An antibody against this site on heat shock protein family B (small) member 2 (HSPB2) faced a chemically mixed surface. Nonpolar strand residues lay among charged side chains, histidine-bearing loops and exposed backbone groups, so covering the greasy parts had to be reconciled with satisfying their polar neighbours.

Target sequence: PSALRPPSWRDRGASELRLSEGKFQAFLDVSHFTPDEVTVRTVDNLLEVSARHPQRLDRHGFVSREFCRTYVLPADVDPWRVRAALSHDGILNLEAPR

Starting antibody Fv: VH: EVQLVESGGGLVQPGGSLRLSCAASGFTFSGNTSHWVRQAPGKGLEWVAGIYPKYGSTYYADSVKGRFTISADTSKNTAYLQMNSLRAEDTAVYYCARSSSYSVSYLAYWGQGTLVTVSS VL: DIQMTQSPSSLSASVGDRVTITCRASQFNFLSLPAWYQQKPGKAPKLLIYGGDTLQSGVPSRFSGSGSGTDFTLTISSLQPEDFATYYCQQADRGIITFGQGTKVEIK

The two are predicted to dock like this:
């Protein structure tokens, strides 16, 4: 299960969005961040994920990262019913009933 | 099957030090997260420390910050809690726990605990 | 840190009763939907409910979680003899884990 090879969209730094009749679902790669560096919030029908880490040493020098990704929730999704889970391998699973 | 085994508990004088170990088996390693949760006699659960080994990030309860250090050796699938400057209020059963792969927020696996007694 | 206020601290109930335990978080956080644990004397805690309302594998369907915002509930629809235990709610926020103070469910 969760220890399997990551999905291909993850290798390209992207998100996967799955909309079905009963569910809104999004997967976002935040594997460069620790749990305390990721924030999820809503503003009206906008679901915002923001993440930031300070400079860290890597094999080439130092790197810092910051991003913000905002999803537009479908009209039939209650923003207050969004649920977020962060997997051990750094995938943020966002889902809500429609 | 996932199994967590704590060791290293015992009797220690105030101001002393003790190192707890938590050996895990049955995990397919890919970024294990580990936690220590303690329970004083007759009291509730108190989270003590957590480690997210991917970046070596560590987190501590205020009651132990500066005195305890959590660490992990991923090659041995083992987490450690170094406890320094021990006080009587640190007396408790110490459980190690690990999150499941689906979420780092929930403690799905628990050891059976090791007793630490801090007494003159 | 998020504070978790659990009530009641104890209750007495009979086999077959419906039991409700509540937990209030001091702040809302989408990443901090609560978990519920069961602990019997001398044993480690056992995860029952995660994500506010999802049953952990192997947990009987008489257990349910509900709630929204900062107010959460664990319900046992028909109490069984093996359910007499202490129950804890739990949240996580940015790497910090917080438990409620516990609710002891005793036989009447």
């Amino acid at each position: 299960p969760s220890a399997l090879r990551p999905p291909s969209w993850r290798d390209r730094g992207a998100s996967e969005l799955r909309l079905s009749e009963g569910k809104f679902q999004a997967f976002l790669d935040v594997s460069h961040f620790t749990p305390d560096e990721v924030t999820v919030r809503t503003v009206d029908n906008l679901l915002e994920v923001s993440a930031r880490h300070p400079q860290r040493l890597d094999r080439h020098g130092f790197v810092s990262r910051e991003f913000c990704r905002t999803y537009v929730l479908p009209a039939d999704v209650d923003p207050w019913r969004v649920r977020a889970a962060l997997s051990h391998d750094g995938i943020l699973n966002l889902e809500a009933p429609r | 099957e996932v199994q967590l085994v704590e060791s290293g508990g015992g009797l220690v004088q105030p101001g002393g030090s003790l190192r707890l170990s938590c050996a895990a088996s049955g995990f397919t390693f890919s970024g294990n997260t580990s936690h220590w949760v303690r329970q004083a006699p007759g009291k509730g659960l108190e989270w003590v420390a957590g480690i997210y080994p991917k970046y070596g990030s560590t987190y501590y309860a205020d009651s132990v910050k500066g005195r305890f250090t959590i660490s992990a050796d991923t090659s041995k699938n083992t987490a450690y809690l170094q406890m320094n400057s021990l006080r009587a209020e640190d007396t408790a059963v110490y459980y190690c726990a690990r999150s499941s792969s689906y979420s780092v927020s929930y403690l799905a696996y628990w050891g059976q605990g090791t007793l630490v007694t801090v007494s003159s | 840190d998020i504070q978790m206020t659990q009530s009641p601290s104890s209750l007495s109930a009979s086999v077959g009763d419906r039991v409700t335990i509540t937990c209030r978080a001091s702040q809302f956080n989408f990443l901090s939907l609560p978990a519920w644990y069961q602990q019997k004397p001398g044993k480690a805690p056992k995860l029952l409910i995660y994500g506010g309302d999802t049953l952990q594998s192997g947990v009987p369907s008489r257990f349910s979680g509900s709630g929204s915002g900062t107010d959460f509930t664990l319900t046992i629809s028909s109490l069984q003899p093996e359910d007499f235990a202490t129950y804890y709610c739990q949240q996580a926020d940015r790497g910090i884990i917080t438990f409620g103070q516990g609710t002891k469910v005793e036989i009447k």

All structures were computed, and every statement about binding is a prediction from a modelled interface, not a measurement. Residues are numbered sequentially along each chain, without an antibody numbering scheme. Antibody residues are marked heavy or light, and unmarked residues belong to the target. Each design was built on and compared with the best so far, called the reference, which was initially the starting Fv.

The heavy Tyr102Glu design was predicted to bind far less avidly than the reference. The tyrosine, in CDR-H3, had only grazed Ala85, Leu86 and Ser87, and with glutamate no reliable complex emerged. A charge may have been poorly accommodated beside this uncharged stretch of strand, although such sparse contacts did not explain so large a loss.

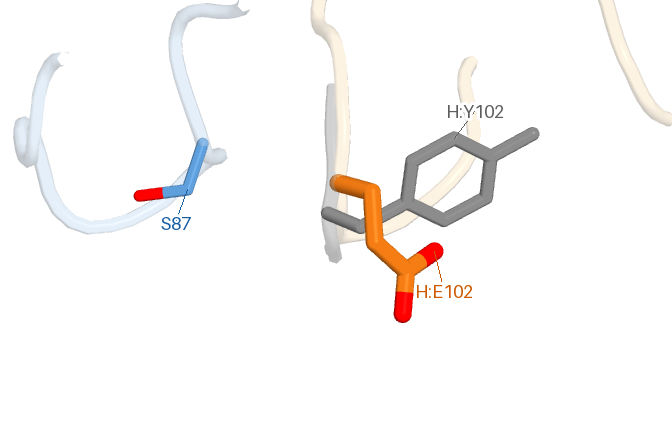
Heavy Tyr102Glu is shown near Ser87, with the old side chain gray, the new one orange and target residues blue. Only one of the repeated predictions is pictured each time, with dashes for its possible hydrogen bonds; the description keeps to bonds found in a majority of the models.

With heavy Ser57Leu + light Arg94Met, predicted affinity was greatly diminished. Heavy Ser57 in CDR-H2 had rested against Thr34, and light Arg94 in CDR-L3 against Asp36, but the variant could not be placed with confidence. Both swaps put nonpolar side chains beside polar target residues, and one removed a positive charge near a carboxylate. Either could have been responsible.

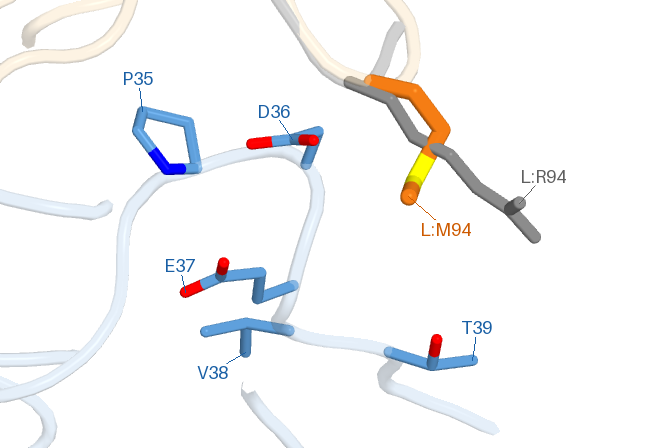
Light Arg94Met is overlaid on the earlier pose, beside Pro35 through Thr39.

The affinity of the heavy Tyr102His design was estimated to be far lower than that of the reference. The faint contact with Ala85 through Ser87 again gave way to an uncertain pose. Histidine kept an aromatic ring and could hydrogen-bond, so those properties alone appeared insufficient here.

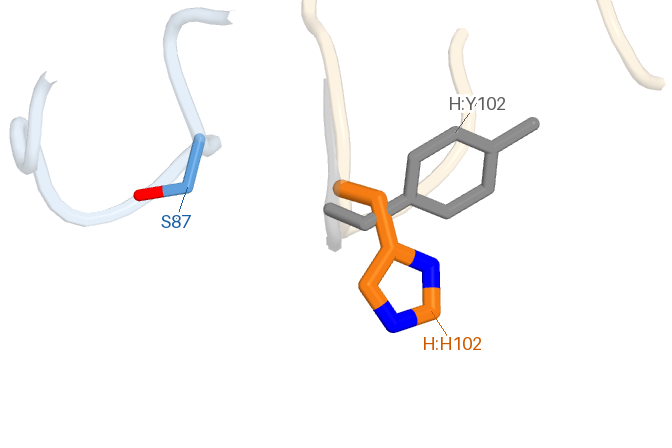
Heavy Tyr102His is shown near Ser87.

Carrying heavy Ser100Leu + heavy Ser101Gly, the antibody was severely impaired in modelled binding. Within CDR-H3, heavy Ser100 had brushed His88, while heavy Ser101 had lain against it and made a backbone-to-backbone hydrogen bond. No dependable pose remained. Glycine could in principle keep that bond, but its flexibility, or the neighbouring leucine's bulk, may have unsettled the loop.

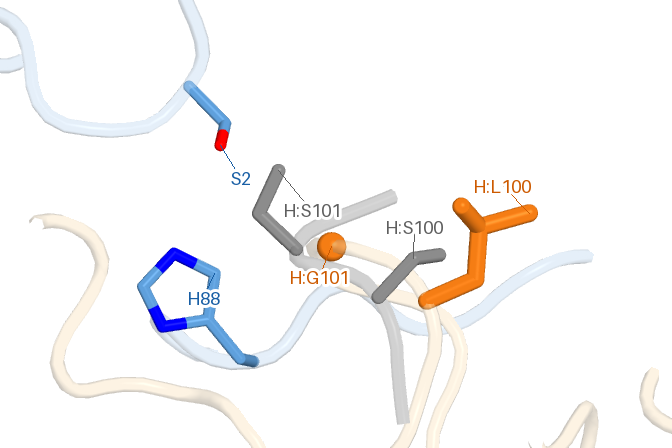
Heavy Ser100Leu + heavy Ser101Gly is overlaid on the earlier pose, with Ser2 and His88.

The heavy Lys54Gln + light Leu31Tyr swaps sharply reduced predicted affinity. Heavy Lys54 in CDR-H2 had donated a hydrogen bond to the Ser31 backbone, and light Leu31 in CDR-L1 had nestled against Val40 and Ala84. The variant had no well-defined placement. Glutamine was shorter and uncharged, and tyrosine possibly too large for that nonpolar patch, but their effects could not be separated.

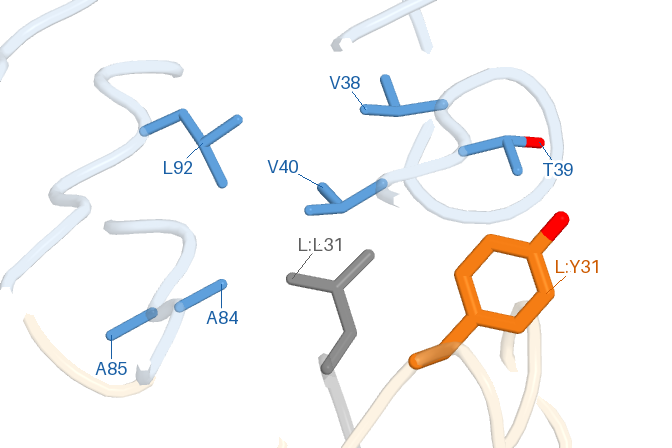
Light Leu31Tyr is overlaid on the earlier pose, among residues including Val40, Ala84 and Leu92.

The light Asp53Trp swap largely spared predicted affinity. The aspartate in CDR-L2 had formed a salt bridge with Arg83, whereas tryptophan made no lasting target contact and the antibody adopted a different pose. The salt bridge thus seemed dispensable, though the new arrangement may have compensated for its loss. The swap was not kept.

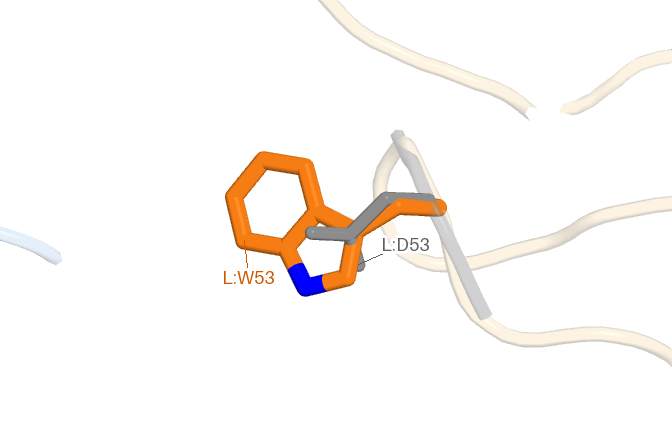
Light Asp53Trp is shown with the earlier antibody overlaid on the new pose and no target residue in drawing range.

The heavy Tyr102Leu design was expected to bind much less avidly than the reference. Where tyrosine had skimmed the target strand, leucine yielded no credible complex. With acidic, small aromatic and aliphatic replacements all failing, tyrosine may have been supporting the shape of CDR-H3 or its fit within the antibody, a role that its target contacts would not reveal.

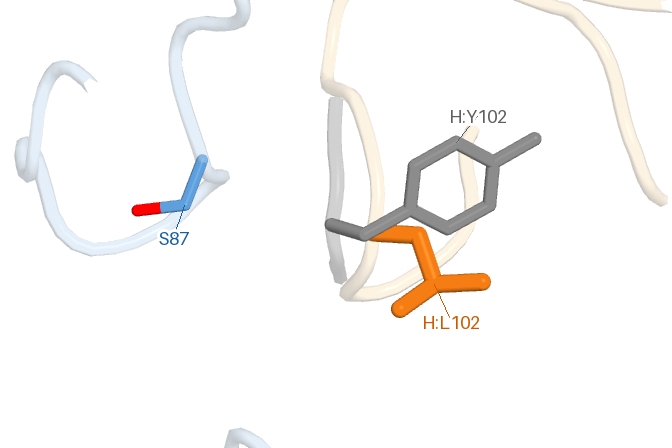
Heavy Tyr102Leu is overlaid on the earlier pose, near Ser87.

For heavy Ser30Ala + light Leu31Tyr, computed affinity was diminished. Heavy Ser30 in CDR-H1 had only just reached His88, while light Leu31 had covered Val40 and Ala84, and the variant's pose was unresolved. A second loss involving this tyrosine cast suspicion on its bulk, although it was never tested alone.

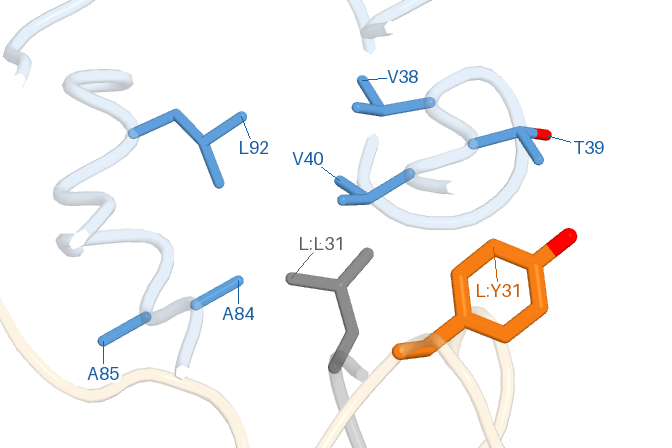
Light Leu31Tyr is overlaid on the earlier pose, with Val38 through Val40, Ala84, Ala85 and Leu92.

The affinity of the light Asp53Tyr design was estimated to be close to that of the reference. As with tryptophan, the salt bridge to Arg83 disappeared, the ring found no stable partner on the target, and the pose changed. Aromatic bulk apparently offered no net benefit here, and the aspartate was retained.

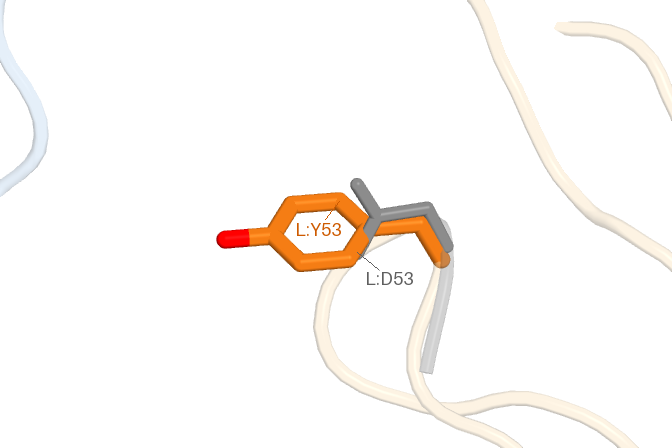
Light Asp53Tyr is shown with the earlier antibody overlaid on the new pose and no target residue in drawing range.

Carrying heavy Asn32Tyr, the antibody was improved in predicted binding. The asparagine in CDR-H1 had made no consistent target contact, but tyrosine both lay against His88 and hydrogen-bonded to it. Its longer reach, with a flat ring and a polar tip, plausibly suited an imidazole that offered both kinds of interaction. This design became the reference.

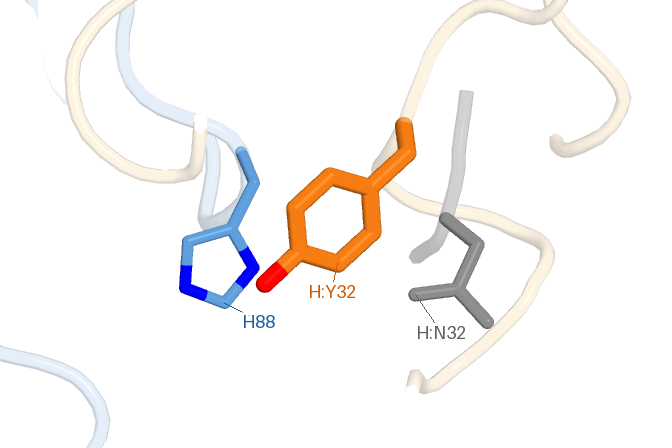
Heavy Asn32Tyr is shown with His88.

The heavy Thr33Ala + heavy Ser101Val swaps reduced modelled affinity. Heavy Thr33 in CDR-H1 had glanced off Pro35, and heavy Ser101 had held His88 through its backbone and by close contact. In an altered pose, the alanine met Trp80 and the valine only brushed Val43. Losing the His88 pairing may have been costly, but neither swap was isolated.

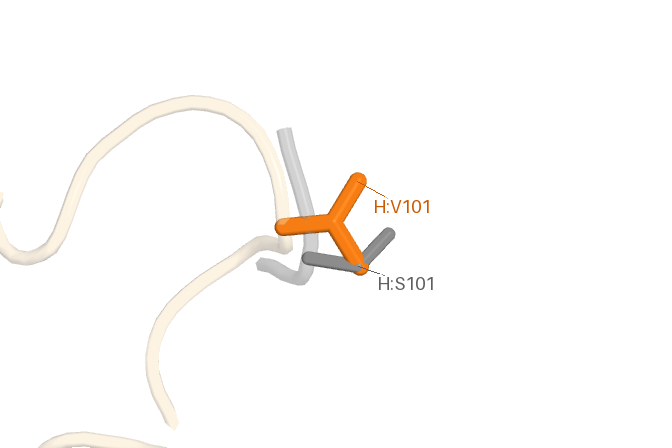
Heavy Ser101Val is shown with the earlier antibody overlaid on the new pose and no target residue in drawing range.

The light Phe30Pro + light Gly95Gln swaps greatly boosted predicted affinity. In CDR-L1, phenylalanine had spread over Val40, Arg41, Thr42 and Val82. Proline touched only the valines among these, yet preserved the backbone hydrogen bond with Ala84. In CDR-L3, glutamine reached Pro35, where glycine had made no stable contact. Proline may have stiffened its loop in a suitable shape while glutamine added buried surface, so the credit belonged to the pair. Both were carried into the new reference.

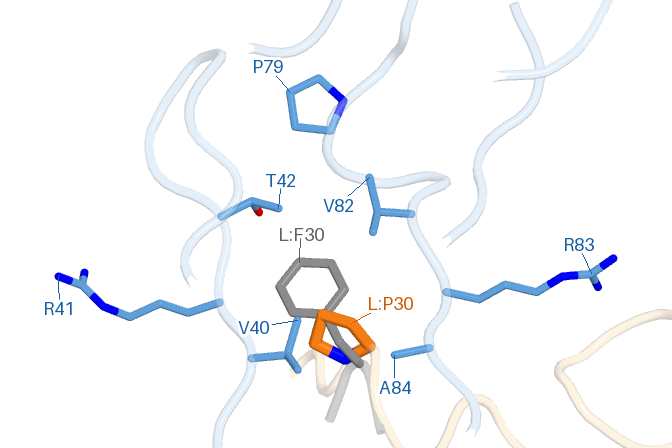
Light Phe30Pro is shown with residues including Val40, Arg41, Thr42, Val82 and Ala84.

The light Leu31Asp design was predicted to bind far less avidly than the reference. Leucine had sat against Thr39, Val40 and Ala84, and aspartate left no trustworthy pose. Burying a carboxylate on this mostly nonpolar patch would probably cost hydration without supplying a charge partner. Together with the tyrosine designs, this suggested a preference for a medium-sized aliphatic side chain.

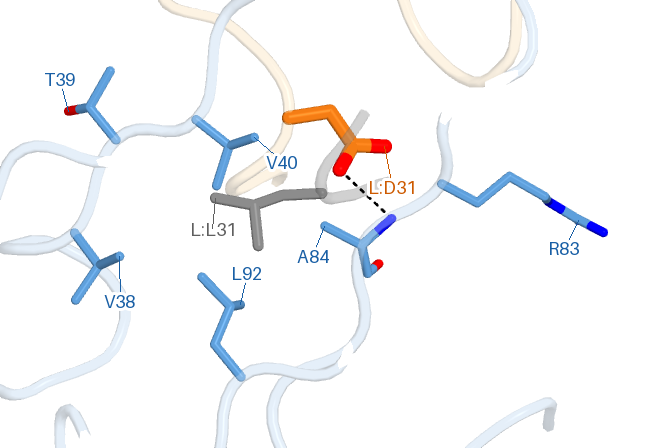
Light Leu31Asp is shown with residues including Thr39, Val40, Ala84 and Leu92.

With heavy Lys54Gly, predicted affinity was steeply diminished. The hydrogen bond to the Ser31 backbone vanished, and glycine made no steady contact in its place. Heavy Tyr52 also lost its contact with Thr34, and heavy Tyr55 its packing against His32 and Arg56. The lysine therefore seemed to help seat CDR-H2 as a whole, although glycine's flexibility may have contributed.

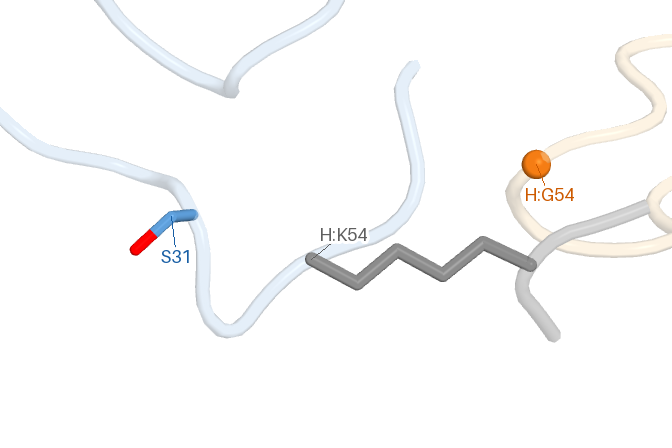
Heavy Lys54Gly is shown with Ser31.

The affinity of the heavy Tyr102Asn + heavy Ser103Thr design was estimated to be far lower than that of the reference. Asparagine traded the tyrosine's marginal strand contacts for His88. Threonine lay against Pro35 and Leu86 and hydrogen-bonded to the Leu86 backbone, whereas serine had rested on Ala85. Light Pro30 gained contact with Arg83, and light Arg94 a hydrogen bond to Thr39. However, heavy Tyr32 came off His88, and heavy Lys54 and heavy Tyr55 lost their bonds to the Ser31 backbone. Those losses apparently outweighed the gains. The result matched the other replacements of heavy Tyr102, though threonine's share was unknown.

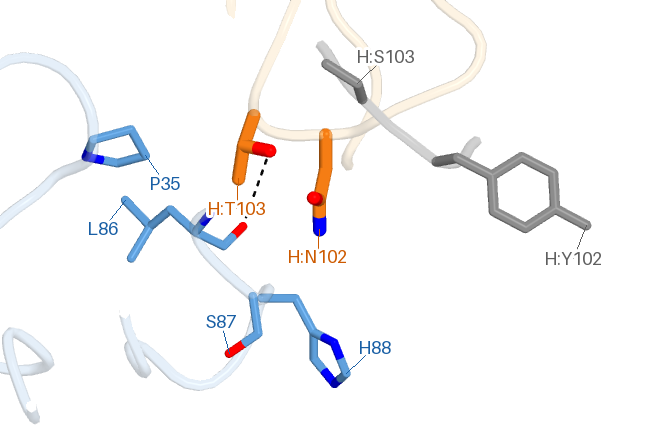
Heavy Tyr102Asn + heavy Ser103Thr is shown with Pro35, Leu86, Ser87 and His88, with the earlier antibody overlaid on the new pose.

The best design overall combined heavy Asn32Tyr + light Phe30Pro + light Gly95Gln. It was predicted to bind far better than the starting Fv, with moderate confidence in its modelled interface.

Final antibody Fv: VH: EVQLVESGGGLVQPGGSLRLSCAASGFTFSGYTSHWVRQAPGKGLEWVAGIYPKYGSTYYADSVKGRFTISADTSKNTAYLQMNSLRAEDTAVYYCARSSSYSVSYLAYWGQGTLVTVSS VL: DIQMTQSPSSLSASVGDRVTITCRASQFNPLSLPAWYQQKPGKAPKLLIYGGDTLQSGVPSRFSGSGSGTDFTLTISSLQPEDFATYYCQQADRQIITFGQGTKVEIK

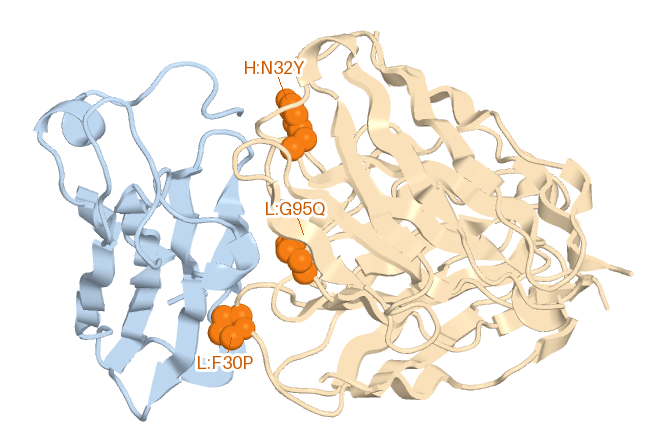
The whole final complex is shown with the target pale blue, the antibody pale orange and side chains that differ from the start as orange spheres.

The predictions favored an antibody that paired backbones with the target, through light Pro30 at Ala84, heavy Val104 at Leu86 and heavy Ser101 at His88. Around these bonds they favored tyrosine at heavy 32 against His88, aliphatic leucine at light 31 over Val40 and Ala84, and proline at light 30 together with glutamine at light 95. A long hydrogen-bond donor, lysine, was preferred at heavy 54 for the Ser31 backbone. Heavy Tyr52, Tyr55 and Tyr59 covered the stretch from Ser31 to Asp36, and light Phe28 met Trp80, though these antibody positions were never varied. Light 53 tolerated aromatic replacements without predicted gain. The models argued against replacing heavy Tyr102 despite its slight contact, putting an acid at light 31, or stripping heavy 54 of its side chain. Less firmly, since these swaps came only in pairs, they disfavored a large ring at light 31, disturbing heavy Ser100 and Ser101, and placing nonpolar residues opposite Thr34 and Asp36.